Scientist: The target is a CENP-V/GFA domain-containing protein from leotiomyceta, possibly just one domain of it.

Target sequence: MPTGGCLCGAVRYSIVDSTEPIYNVICHCDNCKKASGSLIKCASIYPKASFEIVAGIPKQYRDGATDSTKPLFRHFCGDCGGALFSLTPLNEQIVSVSVGSMDGSSETWRPNKEQYIETKSHWLPDFKLAKKSEIPEKHRRGPVSPPPTGRI

Starting nanobody, numbered sequentially like the target: QVQLVESGGGLVQAGGSLRLSCAASGLTFSLYSMGWFRQAPGKEREFVAAIGRLGRTIYADSVKGRFTISRDNSKNTQYLQMNSLKPEDTAVYYCAAVLGILTIYENLYDYWGQGTQVTVSS

A model of the two together, with the target as the first chain:
Amino acid sequence: MPTGGCLCGAVRYSIVDSTEPIYNVICHCDNCKKASGSLIKCASIYPKASFEIVAGIPKQYRDGATDSTKPLFRHFCGDCGGALFSLTPLNEQIVSVSVGSMDGSSETWRPNKEQYIETKSHWLPDFKLAKKSEIPEKHRRGPVSPPPTGRI
Amino acid sequence: QVQLVESGGGLVQAGGSLRLSCAASGLTFSLYSMGWFRQAPGKEREFVAAIGRLGRTIYADSVKGRFTISRDNSKNTQYLQMNSLKPEDTAVYYCAAVLGILTIYENLYDYWGQGTQVTVSS
């Protein structure tokens, strides 16, 4: 059961029901660079119904400078600044979790999607992407799940 | 079709108590966090209280110690017990629901009731 939180420990969350992420995404968009203070943003996309804030109250920033014109609500710790998760009206069924805030994420996390390549910093290497999980059987007759919505 | 219906509002003397109820239909109630917001005339709507799907509660500072939020998943209903009421608590109280996440931010709530009036006389 994945857990995580900010640097100072004031805000904590849990991914309940042992849910696997829908996508593990690397994003190169300029908004994510500014929001994270890093040249890349790593996020895991989870069903919103599996996500629970178990301690503290994050601060919210409404990022309206998106391609879709729908806002991305970026959440972070108001005490230490740690980025935590984001939500968007583009897909109210998902949450984008900042991988750096997840407990133990550096050990086993592997990306399987990369987006906004046109703004990738040129000095970064090509990243090796893991195979995308097989499409669940319940989705074989319909459209594939929409792409992660982190910045779009 | 999701519906949230508030009840229990009314007129009460300062120092008195009221209990608000919000009955939900058209959703899997146990997957939702529930909240209460209020709006006094001429003011912005403000957060009052929320309860998560796992039972964690959050209160606005102005009501902490006086109000208690609770939920009964078997009845698809949440409650707001309001004690030691003050004239400043006079407002329309709105029930709201959001999938999964426990939050104080009204912009994240997916469904809203029509509101119930609470009036506290001095």
């Amino acid at each position: 059961m994945p857990t995580g939180g900010c640097l100072c420990g004031a805000v904590r969350y849990s991914i309940v029901d042992s849910t696997e992420p829908i996508y593990n995404v690397i994003c190169h968009c300029d908004n994510c660079k500014k929001a994270s203070g890093s040249l890349i943003k790593c996020a895991s996309i989870y069903p919103k119904a599996s996500f629970e804030i178990v301690a503290g109250i994050p601060k919210q920033y409404r990022d309206g400078a998106t391609d879709s014109t729908k806002p991305l609500f970026r959440h972070f710790c108001g005490d230490c600044g740690g980025a935590l998760f984001s939500l968007t009206p583009l897909n109210e069924q998902i949450v984008s979790v900042s991988v750096g805030s997840m407990d133990g994420s550096s050990e086993t996390w592997r990306p399987n999607k990369e987006q906004y390549i046109e703004t990738k910093s040129h000095w970064l290497p090509d990243f090796k992407l893991a195979k995308k999980s097989e499409i669940p059987e319940k989705h074989r007759r319909g459209p594939v799940s929409p792409p992660p919505t982190g910045r779009i | 079709q999701v519906q949230l219906v508030e009840s229990g509002g009314g007129l009460v003397q300062a120092g008195g108590s009221l209990r608000l109820s919000c009955a939900a239909s058209g959703l899997t109630f146990s997957l939702y966090s529930m909240g209460w917001f209020r709006q006094a005339p001429g003011k912005e709507r403000e957060f009052v209280a929320a309860i998560g799907r796992l039972g964690r509660t959050i209160y606005a500072d102005s009501v902490k110690g006086r109000f208690t939020i609770s939920r009964d998943n078997s009845k698809n209903t949440q409650y707001l017990q309001m004690n030691s009421l003050k004239p400043e608590d006079t407002a329309v109280y709105y029930c709201a629901a959001v999938l999964g996440i426990l939050t104080i931010y009204e912009n994240l709530y997916d469904y809203w009731g029509q509101g119930t009036q609470v009036t506290v006389s001095s």

Colleague: All structures and changes in binding here are computed predictions, with no measurement to confirm them.

Scientist: What does Arg53→His do in the binder's CDR2 loop?

Colleague: Arg53 hydrogen-bonds to the backbone of target Ala49. With histidine, the modelled interface deteriorates. His53 bonds to target Glu52 instead, probably a poor trade for arginine's reach and charge, so the starting design remains the parent sequence.

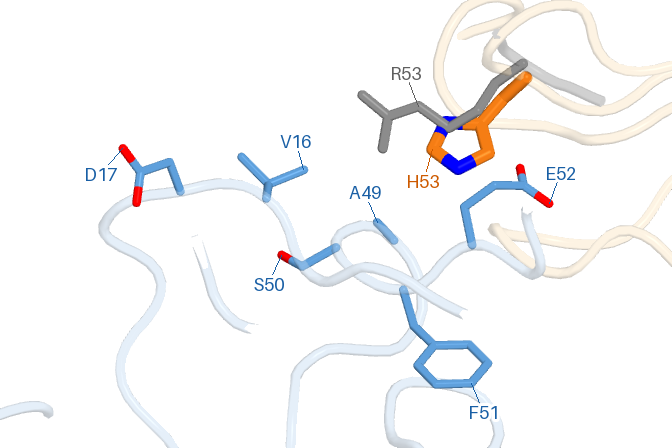
Arg53→His near target Ala49 and Glu52, with the old side chain gray, the new one orange and target residues blue. These views use one predicted model apiece and draw its polar contacts as dashes; the text follows the consensus of the predictions, so the two can differ.

Scientist: And Leu108→Met, in CDR3?

Colleague: Leu108 rests against the target's Phe73 and Leu87. This candidate gives a predicted loss. Methionine reaches the same residues, so the contacts don't explain it, though branched leucine may fit more snugly.

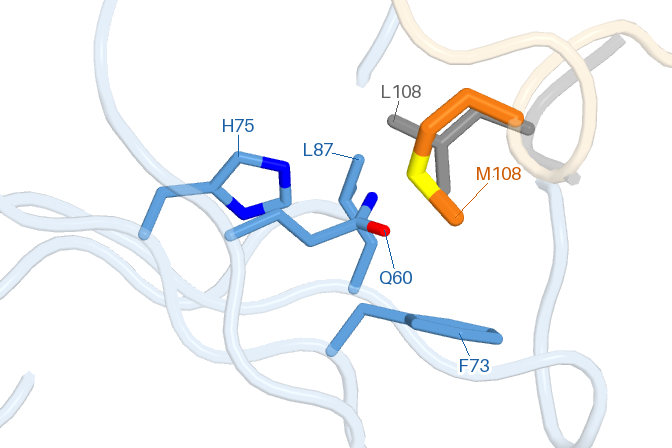
Leu108→Met beside target Phe73 and Leu87.

Scientist: What about Arg53→Phe?

Colleague: This again replaces the arginine bonded to the target's Ala49 backbone. The predicted loss is large, and the binder cannot be placed reliably. Phenylalanine's side chain has neither charge nor a hydrogen-bond donor, which may be why it fares worse than histidine.

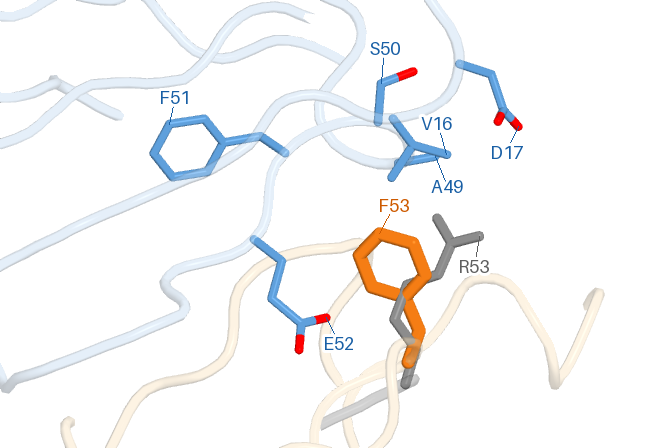
Arg53→Phe near target Ala49 and Glu52.

Scientist: How does Gly100→Ser in CDR3 fare?

Colleague: Gly100 only grazes target Lys48, Ala49, Phe51 and Glu52. The modelled interface improves, and this candidate becomes the parent sequence. Ser100 hydrogen-bonds to the backbone of Lys48 and Phe51 and sits against Ala49, suggesting that a small polar group suits this spot. Binder Ile101 also gains target Lys48 as a contact and leaves Phe85, while binder Asp110 loses its salt bridge to Lys48.

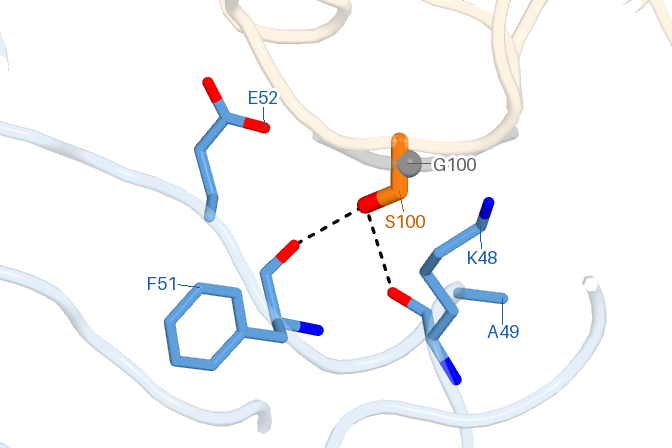
Gly100→Ser among target Lys48, Ala49, Phe51 and Glu52.

Scientist: Suppose that position changes again, with Ser100→Arg?

Colleague: Ser100 holds the target backbone at Lys48 and Phe51. Replacing it brings a large predicted loss. Arg100 forms a salt bridge with target Glu52 and bonds to the Ala49 backbone, and binder Asp110 regains its bridge. But serine's bonds disappear, binder Arg53 and Arg56 lose their bonds to Ala49 and Gly56 respectively, and binder Leu99 leaves Lys48. The long side chain seems to unsettle its neighbours.

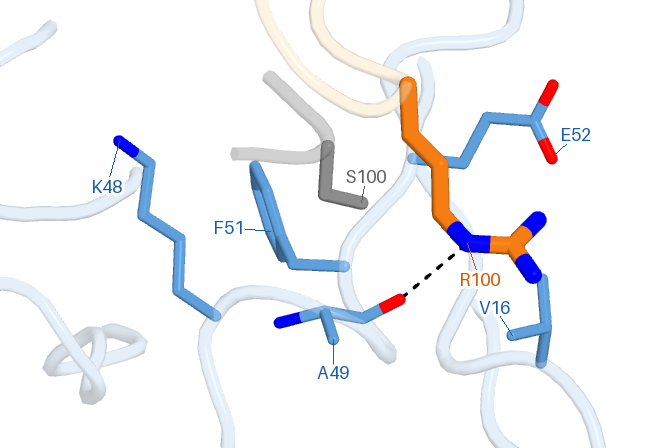
Ser100→Arg near target Lys48, Ala49, Phe51 and Glu52.

Scientist: What happens with Arg56→Glu in CDR2?

Colleague: Arg56 hydrogen-bonds to the backbone of target Ile53 and Gly56 and lies along Val54 and Ala55. The modelled interface deteriorates sharply, leaving no dependable binding position. Arginine can donate hydrogen bonds to backbone carbonyls, whereas a charged glutamate side chain cannot, so an anchor is probably gone.

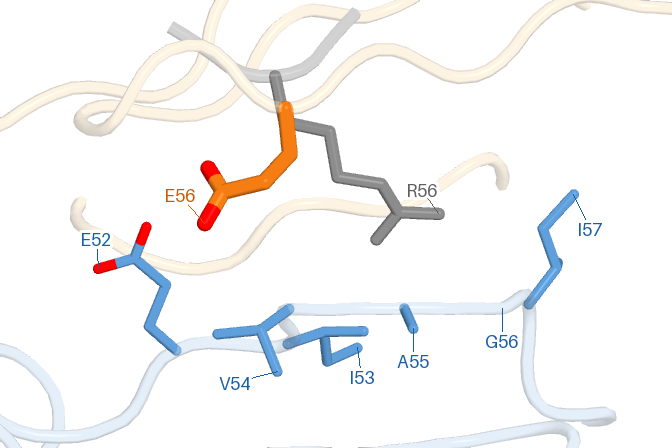
Arg56→Glu beside target Ile53, Val54, Ala55 and Gly56.

Scientist: And Leu108→Gly?

Colleague: Leu108 covers target Phe73 and Leu87, and removing its side chain causes a large predicted loss. Gly108 keeps no consistent contact with the target, although binder Ile101 picks up target Ile53. That hydrophobic patch apparently needs a well-fitting cover.

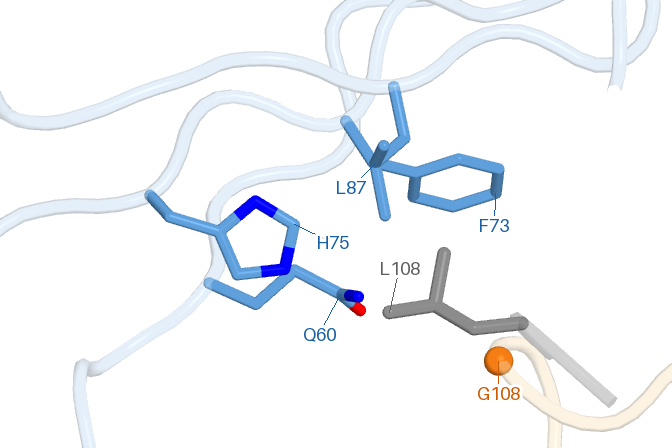
Leu108→Gly beside target Phe73 and Leu87.

Scientist: How about Leu99→His in CDR3?

Colleague: Leu99 leans on target Lys48 and Ala49. Here the modelled interface deteriorates badly. His99 retains only Ala49. Binder Ser100 now touches Lys48, but loses its backbone hydrogen bonds and its Ala49 contact, so leucine may help hold the serine in position.

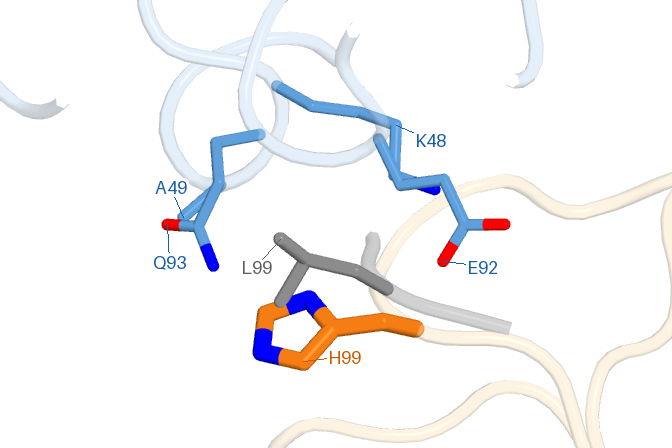
Leu99→His near target Lys48 and Ala49.

Scientist: What does Ile101→Met do, further along that loop?

Colleague: Ile101 contacts target Lys48, Phe51 and Leu87. The result is a predicted loss. Met101 gives up Lys48, keeps the others and reaches Ile53 and Phe85. Broader contact does not help here, perhaps because flexible methionine costs more to hold in place than branched isoleucine.

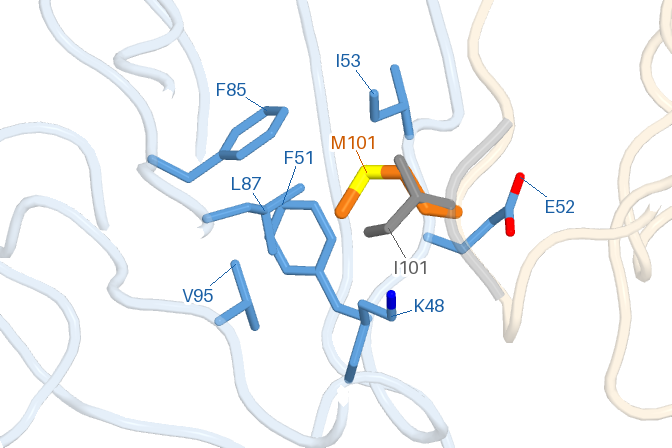
Ile101→Met among target Lys48, Phe51, Ile53, Phe85 and Leu87.

Scientist: And Ser100→Trp?

Colleague: The serine lies against target Ala49 while bonding to the Lys48 and Phe51 backbone. Tryptophan produces a large predicted loss, with no trustworthy arrangement of the complex. As with arginine, the side chain is probably too big for a position so near the target's main chain.

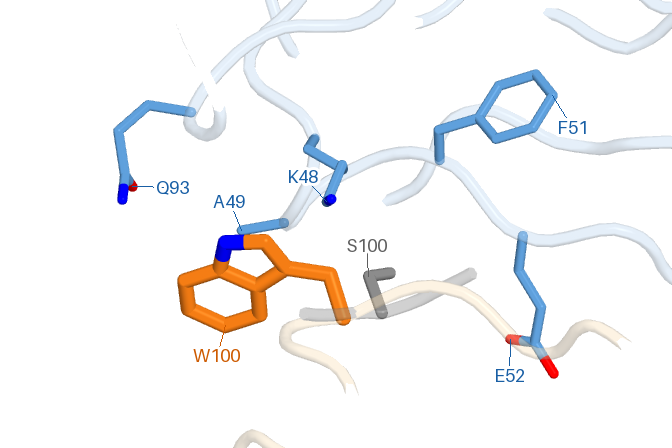
Ser100→Trp near target Lys48, Ala49 and Phe51.

Scientist: What comes of Tyr105→Phe in CDR3?

Colleague: Tyr105 hydrogen-bonds to the backbone of target Pro58 and Gln60 and lies against Lys59 and Gln60. The modelled interface deteriorates. Phe105 still touches that stretch, but the hydrogen bonds vanish. Since the side chains differ only by a hydroxyl, that group likely matters.

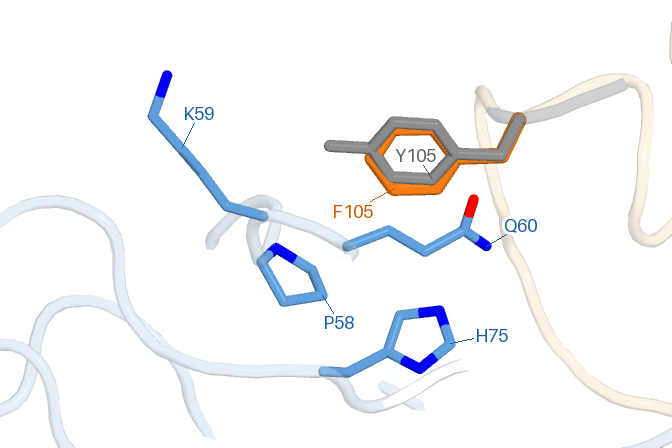
Tyr105→Phe beside target Pro58, Lys59 and Gln60.

Scientist: And Gly52→Glu in the binder's CDR2?

Colleague: Binder Gly52 just brushes the target's Glu52. The predicted loss is large, and where the binder sits becomes uncertain. The substitution puts an acid near another acid, where there was no side chain at all, so repulsion, crowding or an altered loop shape could be responsible.

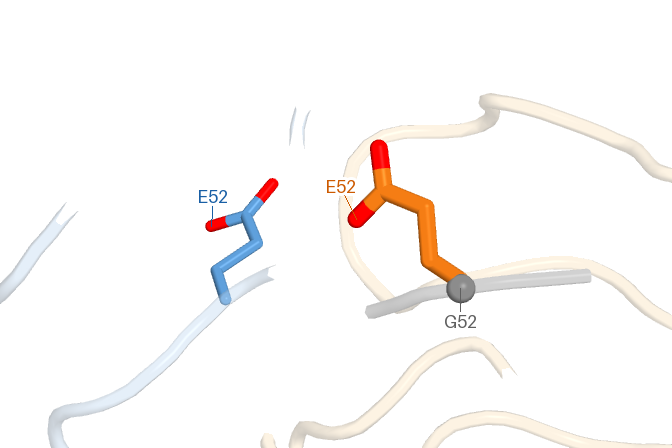
Binder Gly52→Glu near target Glu52.

Scientist: How does Leu54→Arg in that loop turn out?

Colleague: Leu54 rests against target Glu52. There is a predicted gain, so Arg54 joins Ser100 in the parent sequence. Arginine keeps the contact and adds a salt bridge to Glu52. It plausibly works because it answers the target's charge without any sign of disturbing neighbouring contacts.

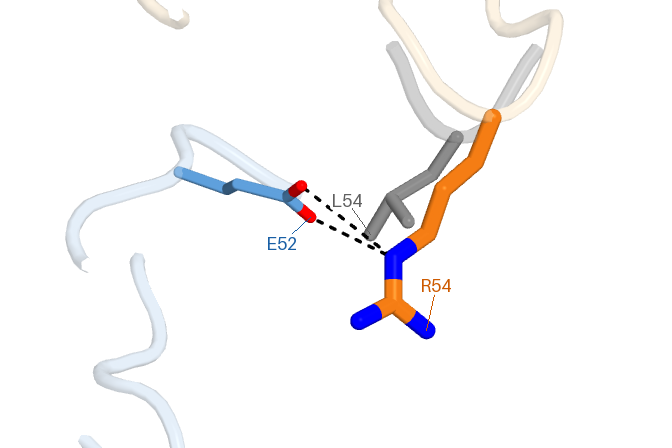
Leu54→Arg beside target Glu52.

Scientist: What about Leu99→Arg?

Colleague: Leu99 still sits against target Lys48 and Ala49. With this substitution the modelled interface deteriorates severely. Arg99 hardly reaches either, and binder Ser100 again loses its backbone bonds, though binder Ile101 gains contact with target Leu87. Both polar replacements disrupt the serine, which supports the idea that leucine braces it. Arginine may also be repelled by Lys48.

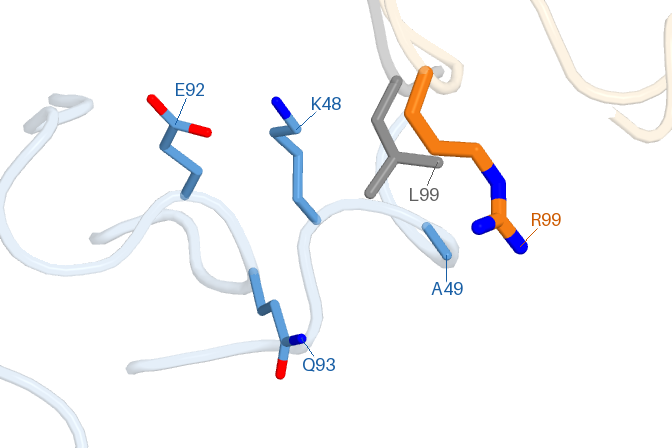
Leu99→Arg near target Lys48 and Ala49.

Scientist: And Tyr105→Asp?

Colleague: Tyr105 lies along target Lys59 and Gln60, bonding to the Pro58 and Gln60 backbone. Aspartate brings a large predicted loss and no convincing placement of the binder. Phenylalanine at least preserves the ring, so this steeper drop suggests that both ring and hydroxyl contribute.

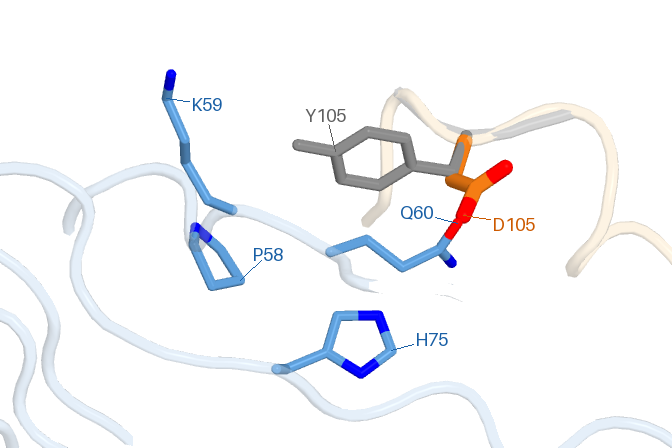
Tyr105→Asp, laid onto the earlier design's pose, beside target Pro58, Lys59 and Gln60.

Scientist: What does Asp110→Leu do in CDR3?

Colleague: In the parent sequence, Asp110 sits close to the target's negatively charged Glu92 and no longer bridges to Lys48. The modelled interface improves, and the substitution is carried forward. Leu110 settles against Glu92. The likely benefit is relief of repulsion, together with some contact along the glutamate's side chain.

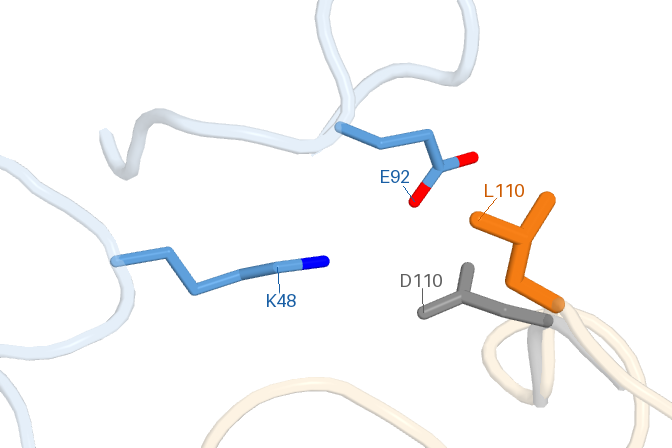
Asp110→Leu near target Lys48 and Glu92.

Scientist: How does Ser100→Trp fare now that Arg54 and Leu110 are present?

Colleague: Ser100 still bonds to the backbone of target Lys48 and Phe51 and touches Ala49. Once more the predicted loss is large, and the complex has no reliable geometry. The other substitutions do not appear to make room for tryptophan.

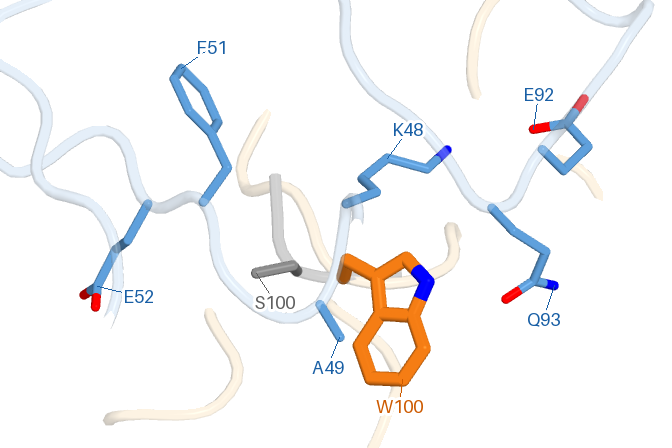
Ser100→Trp near target Lys48, Ala49, Phe51 and Glu52.

Scientist: And Ile104→Val in CDR3?

Colleague: Ile104 touches target Ile57. The modelled interface is essentially unchanged, and the parent sequence keeps isoleucine. Val104 also meets Ile57, so the extra carbon seems to add little.

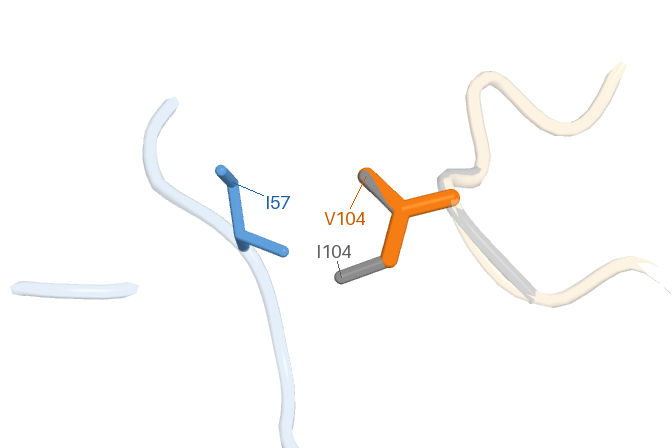
Ile104→Val beside target Ile57.

Scientist: Which design comes out best overall?

Colleague: The one carrying Gly100→Ser, Leu54→Arg and Asp110→Leu. It shows a large predicted gain over the starting nanobody, and its interface is modelled with confidence.

Final sequence: QVQLVESGGGLVQAGGSLRLSCAASGLTFSLYSMGWFRQAPGKEREFVAAIGRRGRTIYADSVKGRFTISRDNSKNTQYLQMNSLKPEDTAVYYCAAVLSILTIYENLYLYWGQGTQVTVSS

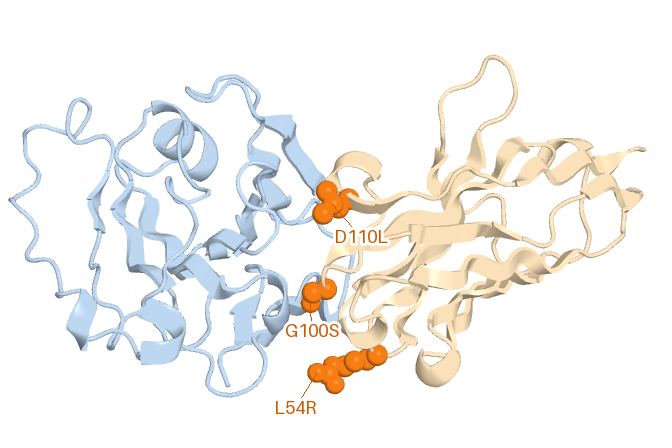
The whole final complex, with the target pale blue, the binder pale orange and the side chains that differ from the start shown as orange spheres.

Scientist: So what does this target want from a binder?

Colleague: The predictions favor hydrogen bonds to its exposed backbone. Binder Arg53 reaches target Ala49, Arg56 reaches Ile53 and Gly56, Ser100 reaches Lys48 and Phe51, and Tyr105 reaches Pro58 and Gln60. Those jobs suit long donors at 53 and 56, a small polar side chain at 100, and a hydroxyl-bearing ring at 105.

They also favor positive charge facing target Glu52, which forms salt bridges with binder Arg53 and Arg54 in the final model, and an uncharged residue such as Leu110 beside target Glu92.

Branched hydrophobic side chains do best around these bonds: binder Leu99 against target Lys48 and Ala49, Ile101 against Lys48 and Phe51, and Leu108 over Phe73, His75 and Leu87. Isoleucine or valine serves at 104, against target Ile57. Binder Ile58 also meets Ile57, and Asn107 bonds to target Gln60, but neither is tested.

The predictions argue against acids at binder positions 52, 56, 105 and 110, bulk at 100, histidine or arginine at 99, histidine or phenylalanine at 53, methionine at 101 or 108, and glycine at 108. A new contact is no guarantee of a predicted gain, especially when it displaces existing backbone hydrogen bonds.